User: The target is a DNA primase/polymerase bifunctional N-terminal domain-containing protein from Streptomyces.

Target sequence: MDHHRHCPAGRVRRGVPDNLLEPTGRLSNVLAAWARGGPAEVPAGIGFDVLRMPAGLARPALARMRAYGTRTGPVVFGPSGAEFLVRVHSAGGWREPDAALLPRGELVLLPPPEAGPDRPVGERAWLVRPVHHCAGMASGWGVAWGGELSEPYREAHAARAETAADPAS

Starting binder: SRETIEHFKSLVRNYQFLTEEEFIKLGKEGIKLIDNSDLSEKVKDLFYEVIANIGDYFQGLKEAEELDDLAEEVLSL

Co-folded model of the target and the binder:
């Protein structure tokens, strides 16, 4: 019996991810920064881990995740590339090229939940917006299991390398 | 290529009539078409974005109306 396969769609609401922010002790500071119109500083590795990927691989990797039926957590696109928020301690075996698990305590900048690509805040936008924790989810605090992202990323990375290496015909 | 463009035009026209399983199949096919195409990086990114946004729709993260501008851009190709 596995509740996370059957979380009702009507219970997934885009919004402030309290469950990811509360462990950091920074929820009030985050809300204040967003109210002032800026991004908020949040440490990685406490409420969520962060996988940072090159900007050019973000969309092909995310497309693969969606086409494979893999749920993802929130994704921020910004000057450092794409930052995938994942479950704490779920990406310890990450060894994929050109992408990195951020060390615990490294600050990331999170824009307000409504900041999409058409209206970035602090040069950051959500490619996948954060959601409130669904009451029926067994372990989905609105974030993916980081290890599950390795294969779609690796495939996207390999496909880019193969295209660059194609012989001219 | 024309084949790749027609795949994605069909996808944005029809996704609301698909099951998620049918979308997954067509999305995987779409990725192969993009990767093997000679389309510009801008158009390839547009088509990756189509897959990601339709996936969001099936996961309940987006409403169909949120995809309208994207669909218009694809259909203009």
């Amino acid at each position: 019996m596995d509740h996370h396969r059957h979380c009702p769609a009507g219970r997934v609401r885009r919004g402030v991810p309290d469950n990811l922010l509360e462990p950091t002790g920074r929820l009030s500071n985050v809300l204040a920064a967003w109210a002032r119109g800026g991004p908020a500083e949040v440490p990685a590795g406490i409420g969520f881990d962060v996988l940072r990927m090159p900007a050019g691989l973000a969309r092909p990797a995310l497309a693969r995740m969606r086409a494979y039926g893999t749920r993802t957590g929130p994704v921020v696109f910004g000057p450092s590339g794409a930052e995938f928020l994942v479950r704490v301690h779920s990406a310890g075996g990450w060894r994929e090229p050109d992408a990195a698990l951020l060390p615990r305590g490294e600050l990331v900048l999170l824009p307000p939940p409504e900041a999409g690509p058409d209206r970035p805040v602090g040069e950051r936008a959500w490619l996948v917006r954060p959601v409130h924790h669904c009451a029926g989810m067994a372990s989905g605090w609105g974030v993916a299991w980081g290890g599950e992202l390795s294969e779609p990323y690796r495939e996207a990375h390999a496909a880019r390398a193969e295209t660059a290496a194609d012989p001219a015909s | 290529s024309r084949e790749t463009i027609e795949h994605f035009k069909s996808l944005v026209r029809n996704y609301q009539f698909l099951t998620e399983e049918e979308f997954i199949k067509l999305g995987k096919e779409g990725i192969k078409l993009i990767d093997n195409s000679d389309l510009s990086e801008k158009v390839k990114d547009l088509f990756y974005e189509v897959i990601a946004n339709i996936g969001d729709y099936f996961q309940g993260l987006k409403e169909a109306e949120e995809l309208d501008d994207l669909a218009e851009e694809v259909l203009s190709l």

All structures and outcomes here are computed, with no experimental check.

What does D45A/Q59L do to the binder?

Model: The modelled interaction stays about the same. A45 only grazes target R59, where D45 rested against it. L59 still lies against target R66 but gives up Q59's hydrogen bond to it and the contact with target R71. These contacts seem dispensable, and the starting design remains the baseline.

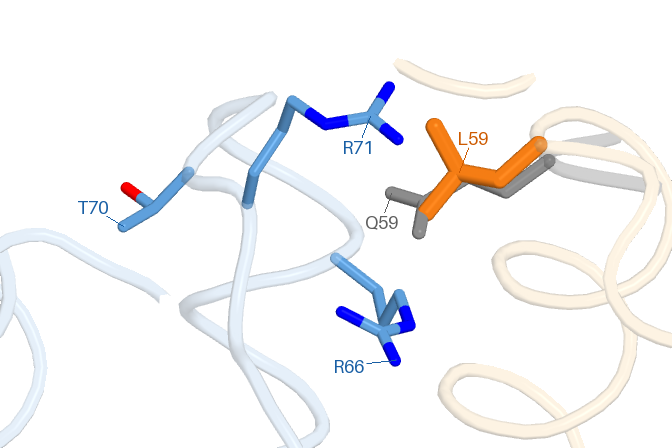
Binder edit Q59L near target R66, T70 and R71, with the old side chain gray, the new one orange and the target's residues blue. Each close-up shows one of several predicted models, with close polar atoms joined by dashes; a bond that most other predictions lack is treated as absent in the text.

User: What about I51M/D56E?

Model: The modelled interaction gets much weaker, and the binder has no reliable placement. In the baseline's third helix, I51 sits against target A63 and D56 forms a salt bridge with target R66. Both replacements are longer, so either might disturb a close fit.

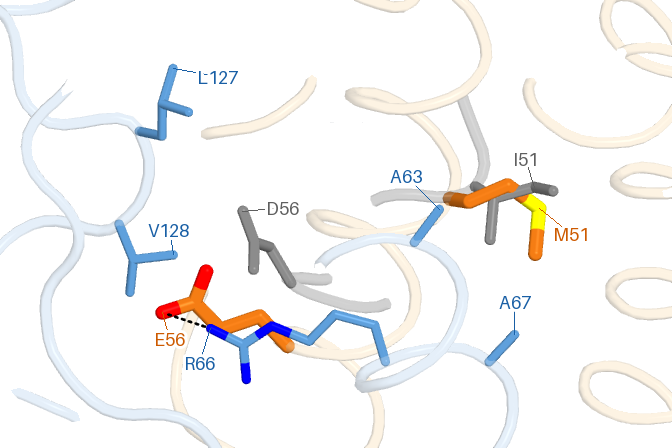
I51M/D56E with target A63, R66, A67, L127 and V128.

User: And I31L/E66F?

Model: This candidate weakens the modelled interaction. L31, in the second helix, keeps the contact with target R64, but uncharged F66 cannot replace E66's salt bridge to target R14. Binder Q59 also lets go of target R66. The lost polar contacts may be responsible.

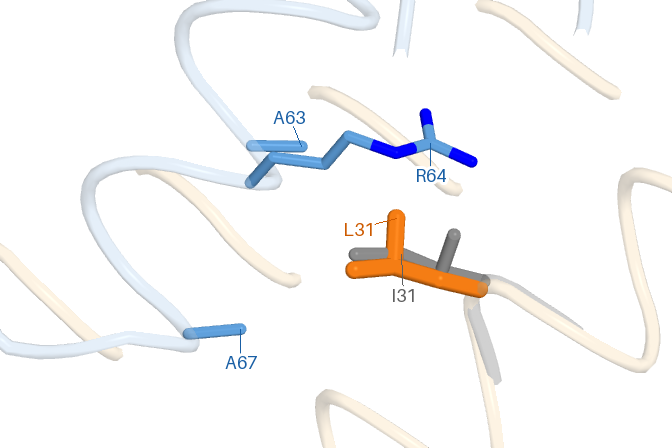
I31L beside target A63, R64 and A67.

User: How does I31Y/D35E/Q59Y fare?

Model: The modelled interaction is far weaker, with no trustworthy binding arrangement. In the baseline, I31 lies against target R64, D35 pairs with its charge, and Q59 hydrogen-bonds to target R66. Three larger side chains may be hard to accommodate, though none can be singled out.

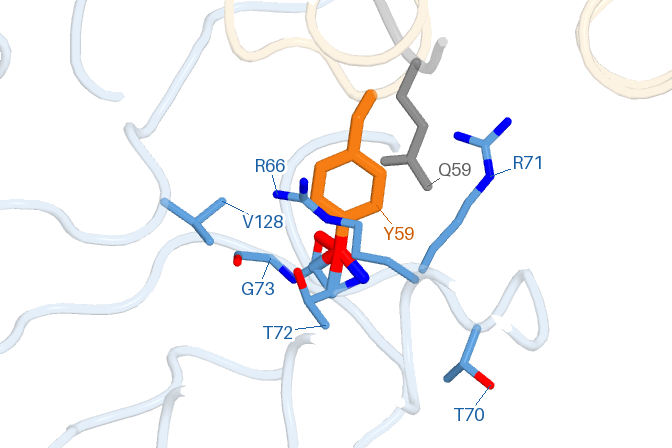
Q59Y among target R66, R71, V128 and nearby residues.

User: What happens with I24V/K28R?

Model: The modelled interaction hardly changes, so the baseline stands. The shorter V24 merely brushes target A67, which I24 leaned on. R28 keeps lysine's contacts with target A67 and Y68 and adds a hydrogen bond to the A67 backbone, possibly offsetting that loss.

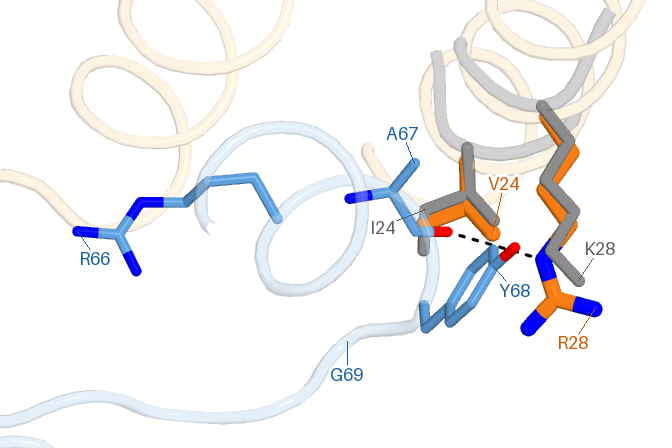
I24V/K28R alongside target R66, A67, Y68 and G69.

User: And D35Y/I51V?

Model: Here the modelled interaction weakens sharply, and the binder's position becomes uncertain. Tyrosine puts a bulky neutral ring where D35 paired with target R64, while valine offers less surface than I51 to cover target A63. Either could contribute.

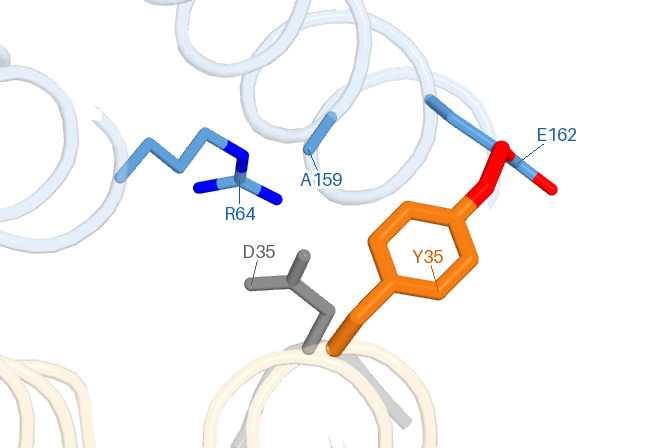
D35Y near target R64, A159 and E162.

User: What about D35N/D45S?

Model: The result is a much weaker modelled interaction. N35 loses aspartate's salt bridge and only skims target R64 and A159, while S45 scarcely reaches target R59. Since D45A was tolerated alongside Q59L, the loosened hold on R64 is the likelier cause, though both edits remove negative charge facing arginines.

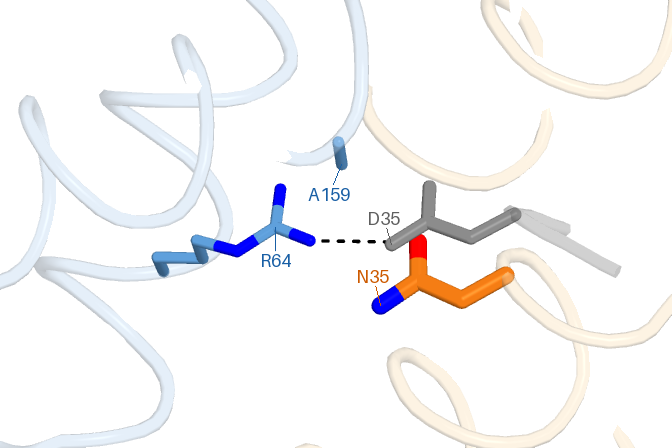
D35N with target R64 and A159.

User: How about Y48E/I51L/Q59L?

Model: The modelled interaction gets weaker. E48 keeps tyrosine's contacts with target P60 and A63 and gains salt bridges to target R64 and R160, but leaves target R59. L51 still meets target A63, and L59 lacks the hydrogen bond to target R66. The new charge pairs may not make up for the ring's broad surface, or leucine may fit position 51 less well.

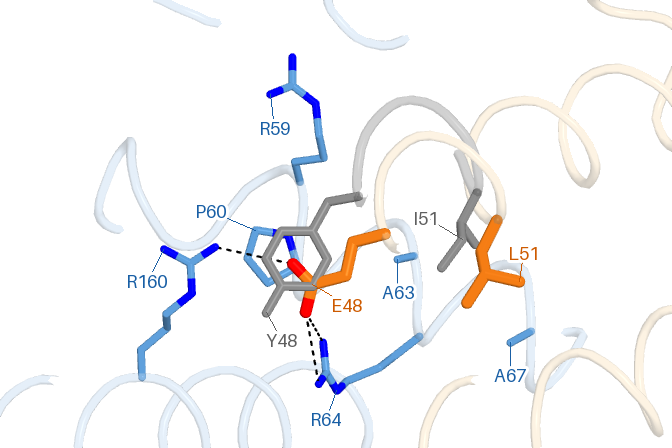
Y48E/I51L with target R59, P60, A63, R64, A67 and R160.

User: What does F23W/I31L/Q59E give?

Model: It gives a weaker modelled interaction. W23, like F23, hardly meets target R66. L31 spreads from target R64 onto A63 and Y68, but binder I24 loses target A67, and E59 keeps none of glutamine's contacts. Both I31L candidates fall behind, although their other edits cloud the cause.

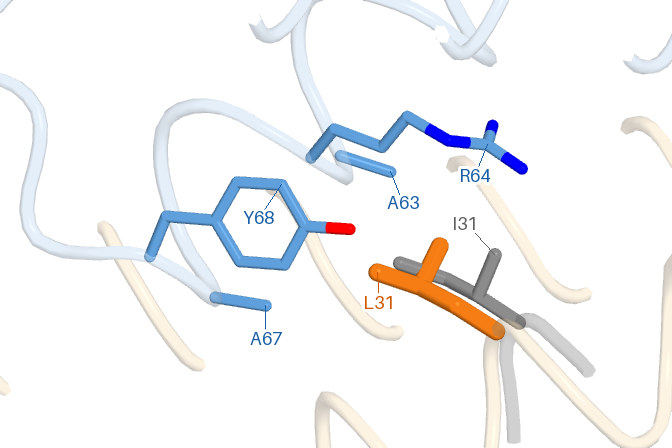
I31L among target A63, R64, A67 and Y68.

User: And I51E/Q59D/L61E?

Model: The modelled interaction becomes far weaker, with no dependable placement. Acids replace I51 against target A63, Q59 at target R66, and the loop residue L61, which touched target V12 and made a backbone hydrogen bond with target R14. Putting charge into nonpolar contacts is plausibly costly, even on an arginine-rich surface.

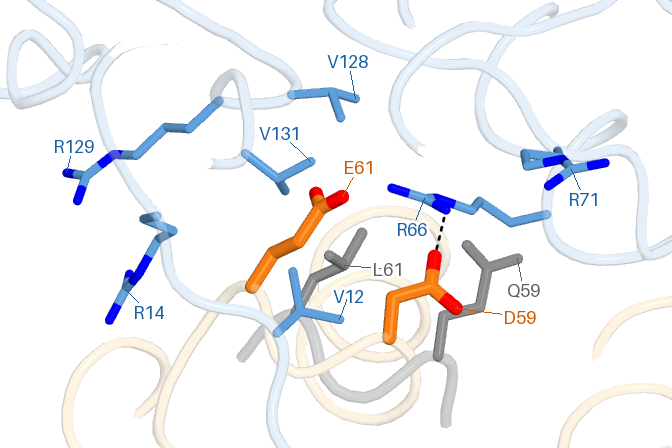
Q59D/L61E near target V12, R14, R66, R71 and R129.

User: What comes of I31V/Y48F?

Model: The modelled interaction weakens. V31 still touches target R64, and F48 retains tyrosine's contacts with target R59, P60 and A63. Binder I24 loses target A67, but otherwise the contacts offer little explanation for the cost of removing a methyl and a hydroxyl.

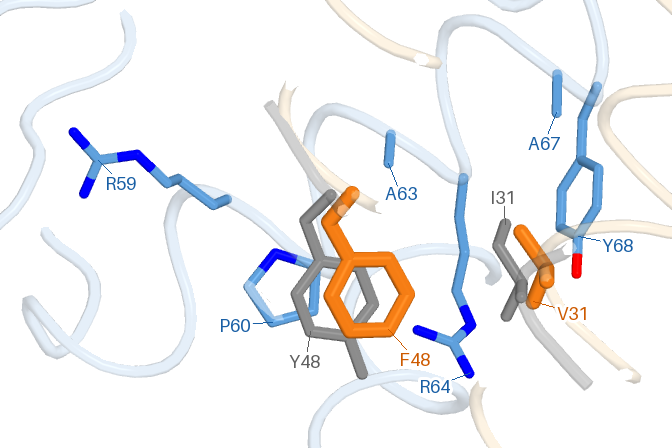
I31V/Y48F with target R59, P60, A63, R64, A67 and Y68.

User: What about V50A/A52I/D56N?

Model: The modelled interaction gets stronger, and this candidate becomes the baseline. Where A52 touched only target L62, I52 reaches R59, L62 and A63. N56 trades the salt bridge with target R66 for a hydrogen bond, and position 50 makes no lasting contact either way. Binder I31 gains target A63 and binder E49 gains target R59, while binder Q59 slips off target R66. Fuller nonpolar coverage may help, but no edit is tested alone.

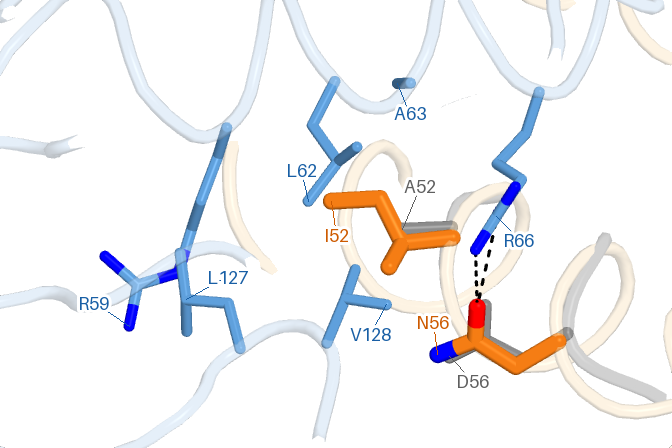
A52I/D56N with target R59, L62, A63, R66, L127 and V128.

User: And I24Q/E49D on that baseline?

Model: The modelled interaction grows stronger, so both edits join the baseline. Q24 keeps isoleucine's contact with target A67 but drops G69. D49 preserves glutamate's contact and salt bridge with target R59 using a shorter side chain. The contacts don't show why this helps.

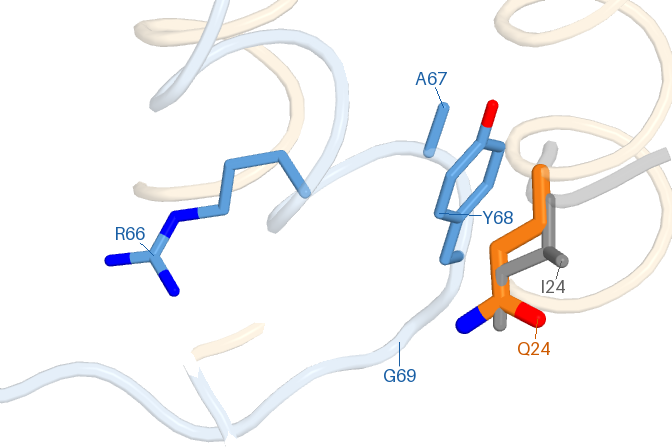
I24Q beside target R66, A67, Y68 and G69.

User: How does F23N/Q59D do?

Model: It leaves the modelled interaction essentially unchanged, and the baseline stays. N23 loses phenylalanine's faint contact with target R66, while D59 forms a salt bridge to that arginine, which Q59 only grazed. An extra charge pair need not bring a net gain.

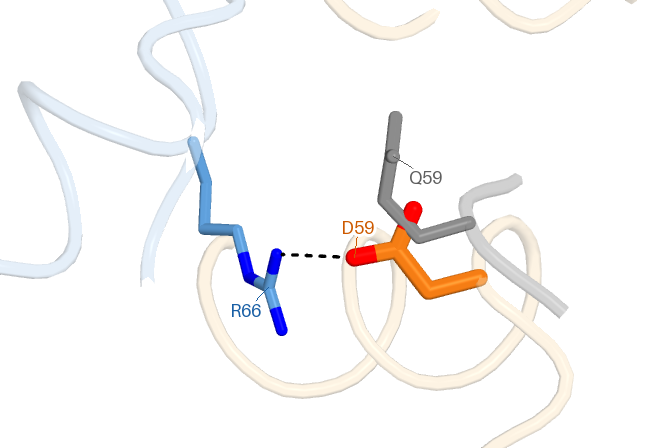
Q59D next to target R66.

User: What about I31E/N56W?

Model: The modelled interaction is much weaker, and no convincing complex emerges. E31 brings charge to where isoleucine covered target A63 and R64. W56 puts a large ring where asparagine hydrogen-bonded to target R66 and the backbone of target L127. Either mismatch could matter.

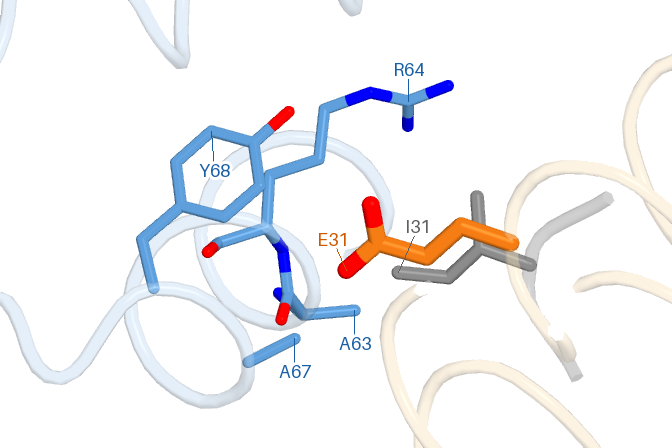
I31E among target A63, R64, A67 and Y68.

User: And I31V/D35S?

Model: The modelled interaction holds about level, so the baseline is kept. V31 retains the contacts with target A63 and R64, and S35 replaces the salt bridge to R64 with a hydrogen bond. Binder E66 loses the salt bridge it makes to target R129 in this baseline. Position 35 apparently can do without charge here, perhaps because serine still engages R64, as asparagine hardly did.

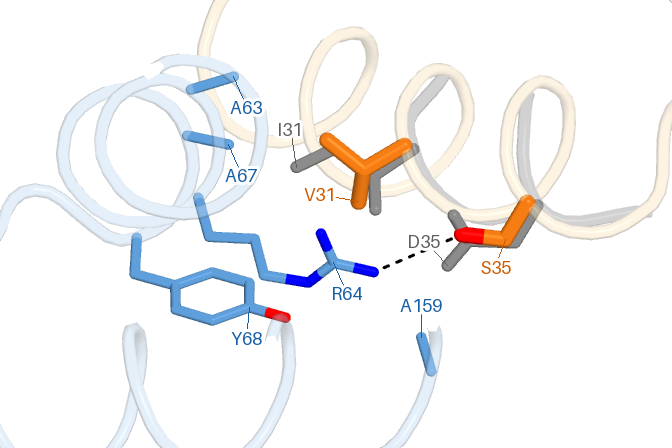
I31V/D35S with target A63, R64, A67, Y68 and A159.

User: What does Q24W/K28R/N56F do?

Model: It makes the modelled interaction weaker. W24 adds target R66 to its contact with A67, and R28 again hydrogen-bonds to the A67 backbone. F56 rests on target R66 and V128 but forfeits both of asparagine's hydrogen bonds. Binder Q59 regains its bond to target R66, while binder E66 loses target R129. Together with N56W, this suggests that rings suit position 56 poorly.

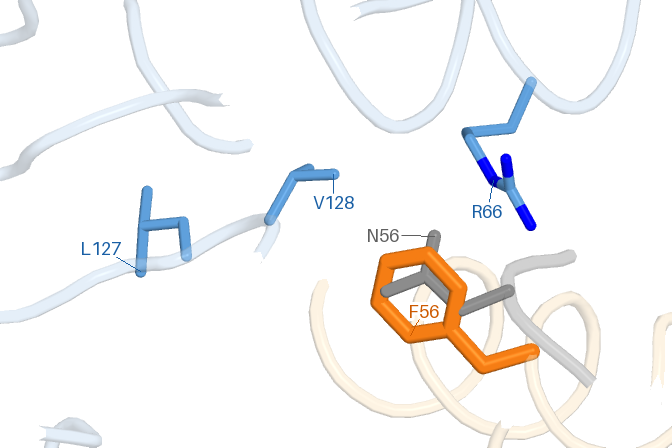
N56F with target R66, L127 and V128.

User: Which design is best overall, and what does this target want?

Model: The best carries I24Q/E49D/V50A/A52I/D56N, with a confidently predicted interface and a much stronger modelled interaction than the start.

Final binder: SRETIEHFKSLVRNYQFLTEEEFQKLGKEGIKLIDNSDLSEKVKDLFYDAIINIGNYFQGLKEAEELDDLAEEVLSL

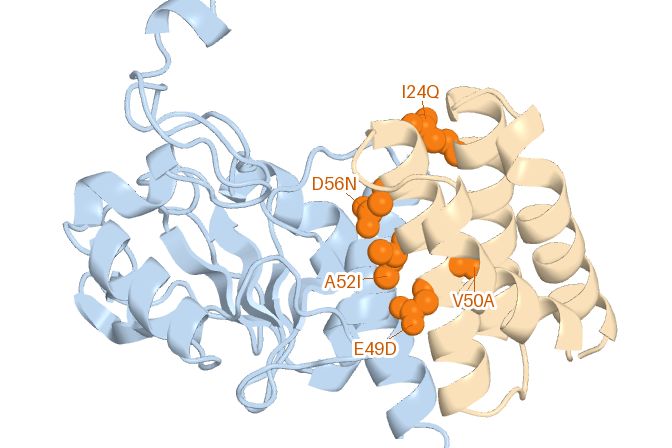
The whole final complex, with the target pale blue, the binder pale orange and side chains that differ from the start as orange spheres.

The predictions favor covering the target helix from R59 to Y68 with the binder's second and third helices. Binder I31, I51 and I52 supply branched nonpolar side chains around target A63, and binder Y48 spans target R59, P60 and A63. Binder Q24 and K28 cover the end near target A67.

Around that core, they favor short polar side chains: binder D49 for target R59, D35 or possibly serine for target R64, and N56 for target R66 and the L127 backbone. Binder E66 adds a salt bridge to target R129, while binder positions 23, 45 and 59 appear more forgiving.

The predictions disfavor acids at binder positions 31 and 51, rings at 35 and 56, and replacing Y48 or I51. Because every candidate combines edits, these preferences for individual positions remain inferences.